A histidine on a helix of the target, a HEPN domain-containing protein, lay where the nanobody's framework and CDR3 met, touched by side chains from both. All structures and effects described here were computed rather than measured, with each outcome resting on how a structure prediction rated the interface.

Target sequence: MAEMSDHQDSDHFSYERTWDEIESMLDKAERKLNFHQLKMHQYRSKSKAWMFHARNFKALQGVVKTLRWTLGDKNIKHPLE

Starting nanobody: ELQLVESGGGLVQAGGSLTVSCAASGFTFSKYPMGWSRQAPGKERELVAGVSYNGTTVYADTVKGRFTISRDNAKNTLYLQMNSLKPEDTAMYYCARLDIDVDDGLYVKTYWGQGTQVTVSG

Co-folded model of the target and the binder:
């Protein structure tokens, strides 16, 4: 197992993400989350369209929670719950 | 206590315009997604427009290009500008707070007011 105190970039990874890049990703994730929430209110529960938006809403909840925790949001104590 | 009070409904000729408003109180308005639902006699209630706290909007296909939802967080007020009205837009229009409830899985939950009647003739 590699020690990860200092990361180096590779063909597949970059370890130089800035706070601005992470904040930008959070903004995008929140907008997508909000879009799917609003769309869920437009379709009958358990319909194909509703299920699509519900799955994306749940997935983006996790993304948003994790990004907020990463940025130091004190209201997010357990992002994996 | 959460209160949503709609106003501005009335009788309008086909092709006309009307703005309905919703005054919100009892919660932090700026933190919640809001919307307009409508219900015509014998029909199910449908969400015609929604707006999130950060400005993201959705519209039902039947009203796209004709209706505009907006919010004024300083006044705790939600608006729906309705243009090019058609008789099929005749309905009771309800202001709604659009929540998610995780009870029994993932489930939408809506709080709404008493409604304001919009009638389109001709």
């Amino acid at each position: 197992m590699a020690e990860m105190s200092d990361h180096q970039d590779s063909d597949h990874f970059s370890y130089e993400r800035t706070w601005d890049e992470i904040e930008s990703m959070l903004d995008k994730a929140e907008r997508k989350l909000n879009f799917h929430q609003l769309k869920m209110h437009q379709y009958r529960s358990k319909s194909k369209a509703w299920m699509f938006h519900a799955r994306n809403f749940k997935a983006l909840q996790g993304v948003v929670k994790t990004l907020r925790w990463t940025l130091g949001d004190k209201n997010i104590k357990h992002p994996l719950e | 206590e959460l209160q949503l009070v709609e106003s501005g409904g009335g009788l309008v000729q086909a092709g006309g315009s009307l703005t309905v408003s919703c005054a919100a109180s009892g919660f932090t308005f700026s933190k919640y997604p809001m919307g307009w639902s409508r219900q015509a006699p014998g029909k199910e209630r449908e969400l015609v427009a929604g707006v999130s706290y950060n400005g993201t909007t959705v519209y039902a296909d039947t009203v796209k290009g004709r209706f505009t939802i907006s919010r004024d967080n300083a006044k705790n007020t939600l608006y729906l500008q309705m243009n090019s009205l058609k008789p099929e837009d005749t309905a009771m229009y309800y202001c709604a707070r659009l929540d998610i409830d995780v009870d029994d899985g993932l489930y939408v939950k809506t709080y709404w007011g008493q409604g304001t009647q919009v009638t389109v003739s001709g």

Numbering runs sequentially along each chain, without an antibody scheme. The histidine was target H41, contacted by binder L47, L98, D99 and V108. CDR2 lay along target R31 to Q42, while CDR3 also reached target A54, F57 and K58. Each design was compared with the parent sequence, meaning the best one up to that point.

## Design 1: G50N

Binder G50 in CDR2 only grazed target L38. Replacing it with asparagine was predicted to impair binding severely. No reliable pose emerged for the complex, so the reason is an inference: there may have been too little room for a side chain against the helix.

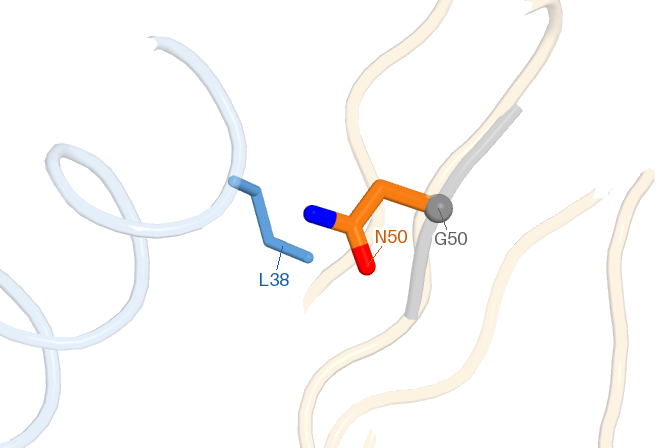
G50N laid onto the parent's pose near target L38, with the old side chain gray, the new one orange and target residues blue. Throughout, dashed lines are the polar contacts of just the one model drawn; the text goes by what most predictions agree on, which may be fewer bonds.

## Design 2: I100L

Binder I100 in CDR3 rested against target Q37, M40 and F57. Leucine here left predicted binding about the same, and isoleucine stayed. The new side chain met the same residues, suggesting that this largely nonpolar patch accepted either branching pattern.

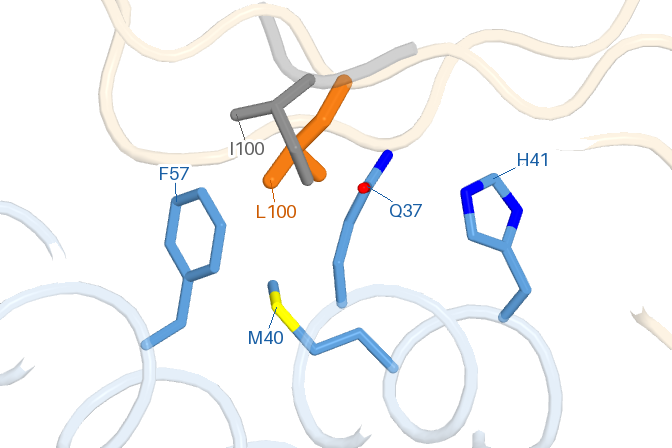
I100L with target Q37, M40, H41 and F57.

## Design 3: L98T

Binder L98 in CDR3 lay against target H41. The substitution to threonine was predicted to impair binding greatly, and the nanobody could no longer be placed with confidence. Threonine is shorter and more polar, so it probably could not cover the histidine ring as leucine had.

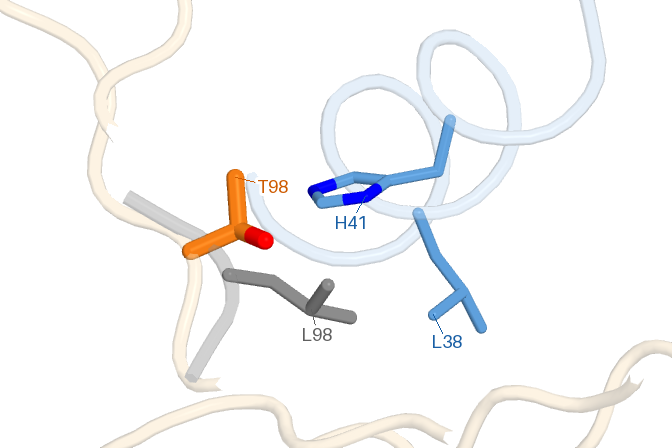
L98T with target L38 and H41.

## Design 4: S52L

Binder S52, a small CDR2 residue in contact with target N34, became leucine. Predicted binding was heavily impaired. There was no trustworthy pose to inspect, but a bulky nonpolar group would plausibly crowd the asparagine while offering its amide no hydrogen bond.

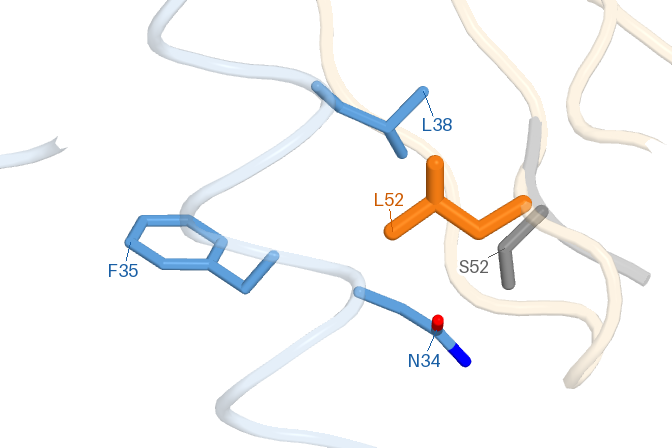
S52L laid onto the parent's pose, with target N34, F35 and L38.

## Design 5: T56V

Binder T56 in CDR2 touched target N34 and F35. Valine in its place was predicted to improve binding, and T56V entered the parent sequence. V56 kept both neighbours and added target R31, while binder T110 gained a hydrogen bond to target H41. Exchanging a hydroxyl for a methyl preserves the shape and probably better suited the phenyl ring and the arginine's aliphatic stem.

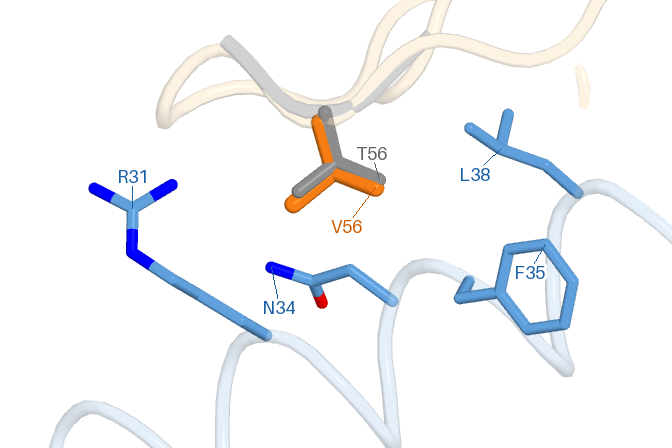
T56V with target R31, N34, F35 and L38.

## Design 6: T57I

Binder T57 in CDR2 made only glancing contact with target L38. With isoleucine there, predicted binding was essentially unchanged, and the substitution was not kept. I57 had no consistent target partner. A salt bridge appeared elsewhere, between binder E44 and target R44, without evident net benefit.

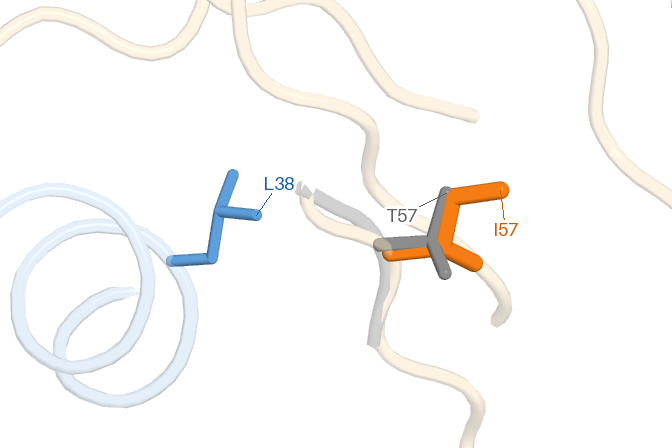
T57I with target L38.

## Design 7: T57E

The same threonine, at the fringe of target L38, was changed to glutamate. This made no appreciable difference to predicted binding, so T57 remained. E57 also lacked a steady target contact, which likely explains why a charge and a hydrophobe were equally tolerated.

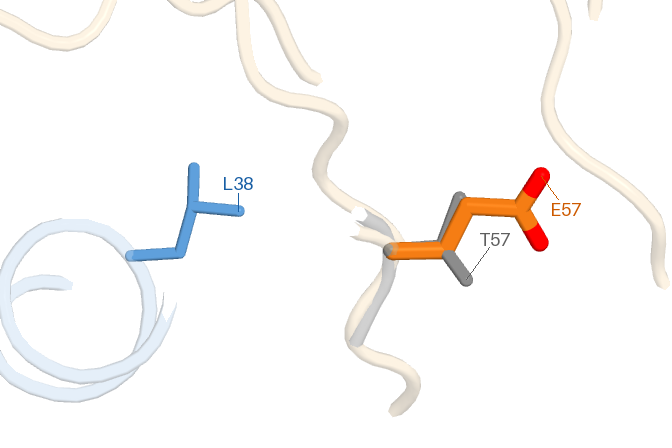
T57E with target L38.

## Design 8: P33V

Binder P33 in CDR1 lightly brushed target Q37 and L38. Substituting valine was predicted to improve binding, and it was carried forward alongside T56V. V33 packed against both residues, perhaps filling space that proline had left open. Binder Y53 also gained packing on target E30 and a hydrogen bond to N34, although binder V56 lost contact with target N34 and binder V58 with target K39.

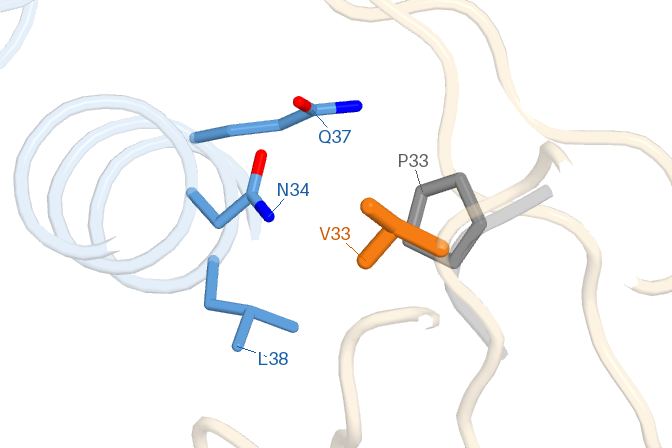
P33V with target N34, Q37 and L38.

## Design 9: V51A

Binder V51 in CDR2, which scarcely reached target L38, was trimmed to alanine. Predicted binding held level, and the parent sequence was retained. A51 was just as marginal a contact, so valine's extra methyl groups seemed to contribute little to the interface.

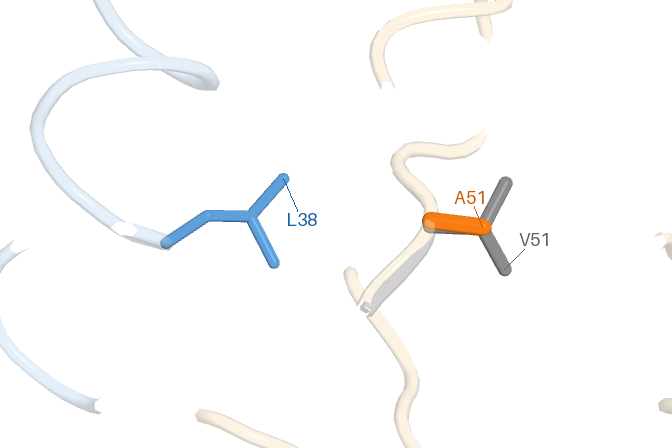
V51A with target L38.

## Design 10: V108L

Binder V108 in CDR3 sat against target M40 and H41. Lengthening it to leucine was predicted to impair binding. L108 touched the same pair, but the hydrogen bond from binder T110 to target H41 disappeared. The larger side chain may have disturbed the fit around the histidine.

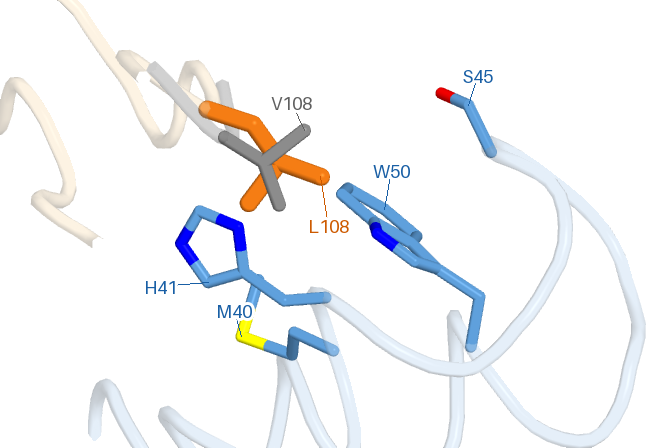
V108L with target M40, H41, S45 and W50.

## Design 11: K109Y

Binder K109 in CDR3 had only a faint contact with target H41. A tyrosine here impaired predicted binding. Y109 engaged the histidine no more closely, while binder T110 lost its hydrogen bond to it and binder Y53 lost its packing on target E30. The effect may have been indirect, since the contacts at position 109 did not explain it.

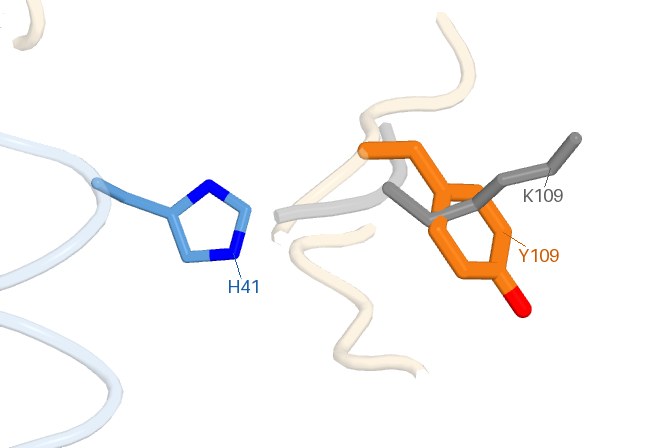
K109Y with target H41.

## Design 12: S52T

Binder S52, still against target N34, was replaced by threonine. The added methyl was predicted to impair binding. T52 reached target L38 as well as N34, but neighbouring binder Y53 lost both its hydrogen bond and its packing with target E30. Together with the larger penalty for leucine, this suggested a tight spot where extra bulk displaced the loop.

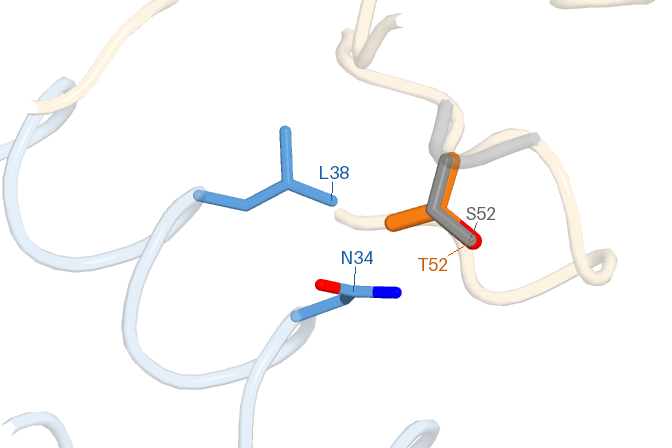
S52T with target N34 and L38.

## Design 13: V51T

Binder V51, on the edge of target L38, was exchanged for the similarly shaped but polar threonine. Binding was predicted to stay much the same, and valine was kept. T51 hardly met L38 either, consistent with the alanine result and a minor role in recognition.

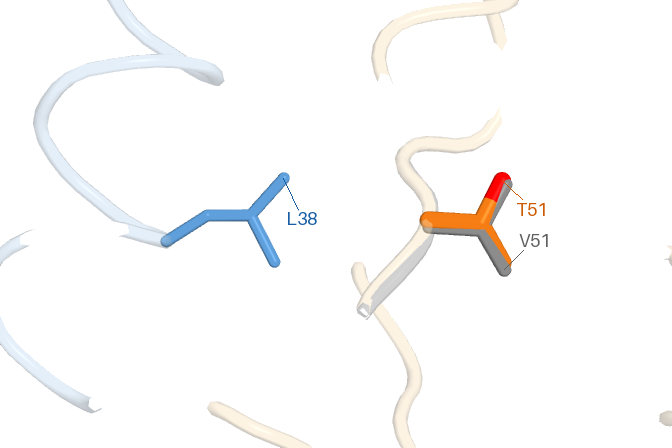
V51T with target L38.

## Design 14: V33G

Binder V33 packed against target Q37 and L38. Reducing it to glycine was predicted to impair binding. G33 held no steady target contact, and binder Y53 lost its hydrogen bonds to target E30 and N34 along with its packing on E30. Binder V56 and V58 regained target N34 and K39, respectively. This near reversal of the P33V contact changes suggested that valine both covered the helix and helped position CDR2.

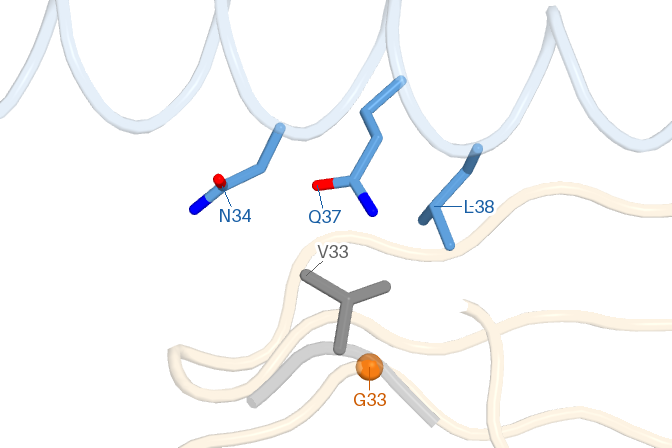
V33G with target N34, Q37 and L38.

## Design 15: G50Y

Binder G50, just within reach of target L38, became tyrosine. The prediction was a drastic impairment of binding, with no dependable pose. Since an amide and an aromatic ring both fared so poorly, lack of space or a need for glycine's backbone freedom seemed the likeliest cause.

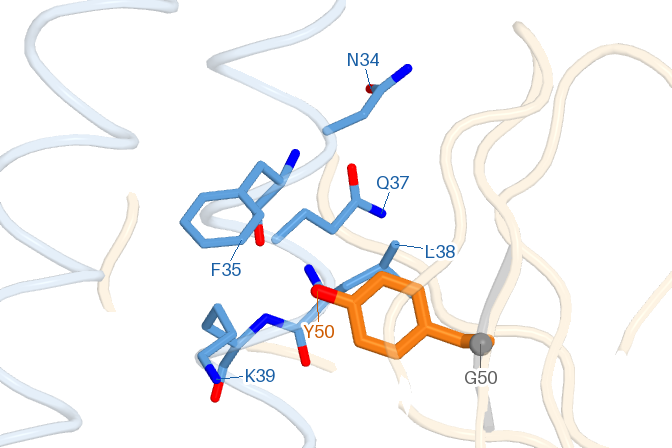
G50Y laid onto the parent's pose, with target N34, F35, Q37, L38 and K39.

## Design 16: N54L

Binder N54 in CDR2 hydrogen-bonded to target N34 and met target R31 through packing and a backbone hydrogen bond. Changing it to leucine was predicted to improve binding, and the substitution was kept. L54 preserved both R31 interactions and added packing on target E30. Its own bond to target N34 was gone, but binder S52 now supplied one, and binder V56 touched N34 again. Leucine probably suited the aliphatic stems of the two charged residues, while serine took over the polar role.

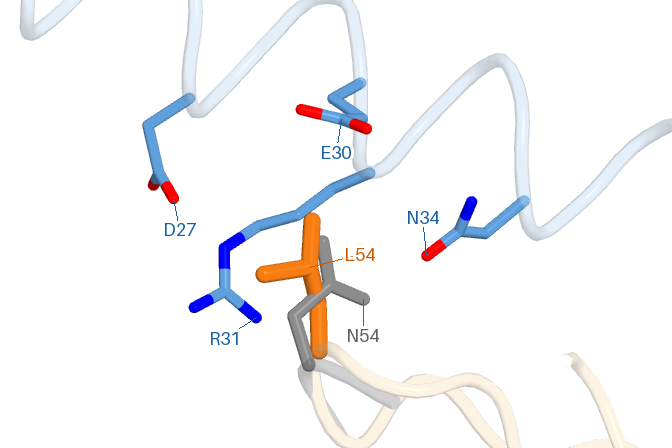
N54L with target D27, E30, R31 and N34.

## What the predictions favored

The best design combined P33V, N54L and T56V. It had a confidently modelled interface and was predicted to bind far better than the starting nanobody.

Final sequence: ELQLVESGGGLVQAGGSLTVSCAASGFTFSKYVMGWSRQAPGKERELVAGVSYLGVTVYADTVKGRFTISRDNAKNTLYLQMNSLKPEDTAMYYCARLDIDVDDGLYVKTYWGQGTQVTVSG

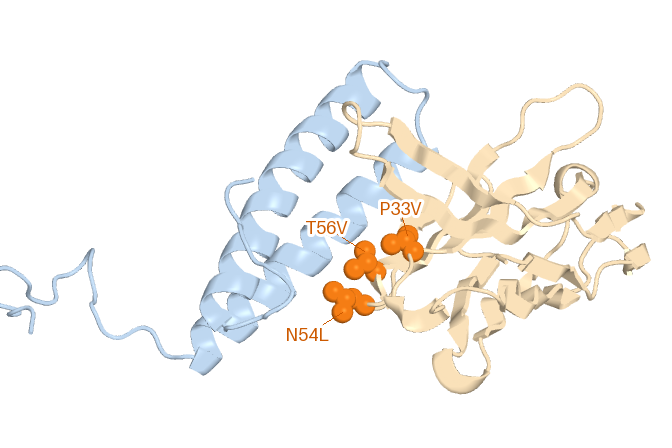
The whole final complex, with the target pale blue, the binder pale orange and the side chains changed by P33V, N54L and T56V as orange spheres.

Along the target helix from E30 to L38, the predictions favored aliphatic side chains: binder V33 against target Q37 and L38, binder L54 against target E30 and R31, and binder V56 against target R31, N34 and F35. Polar partners remained beside them, with a small serine at binder position 52 bonding to target N34 and binder Y53 bonding to target E30 and N34.

Around target H41, the preferred binder residues were leucine at 98 and the more compact valine at 108, accompanied by hydrogen bonds from D99 and T110. Isoleucine or leucine at binder position 100 served the patch at target M40 and F57. Binder E44, L47, V58, Y59 and L106 also made contacts but were never varied, whereas positions 51 and 57 tolerated the substitutions tried.

The predictions argued against replacing binder G50, enlarging S52 or V108, putting a short polar residue at 98, removing the side chain at 33, or placing tyrosine at 109. They also favored leaving the contacts of binder Y53 and T110 intact, since a substitution could keep or extend its own contacts and still weaken predicted binding when those were lost.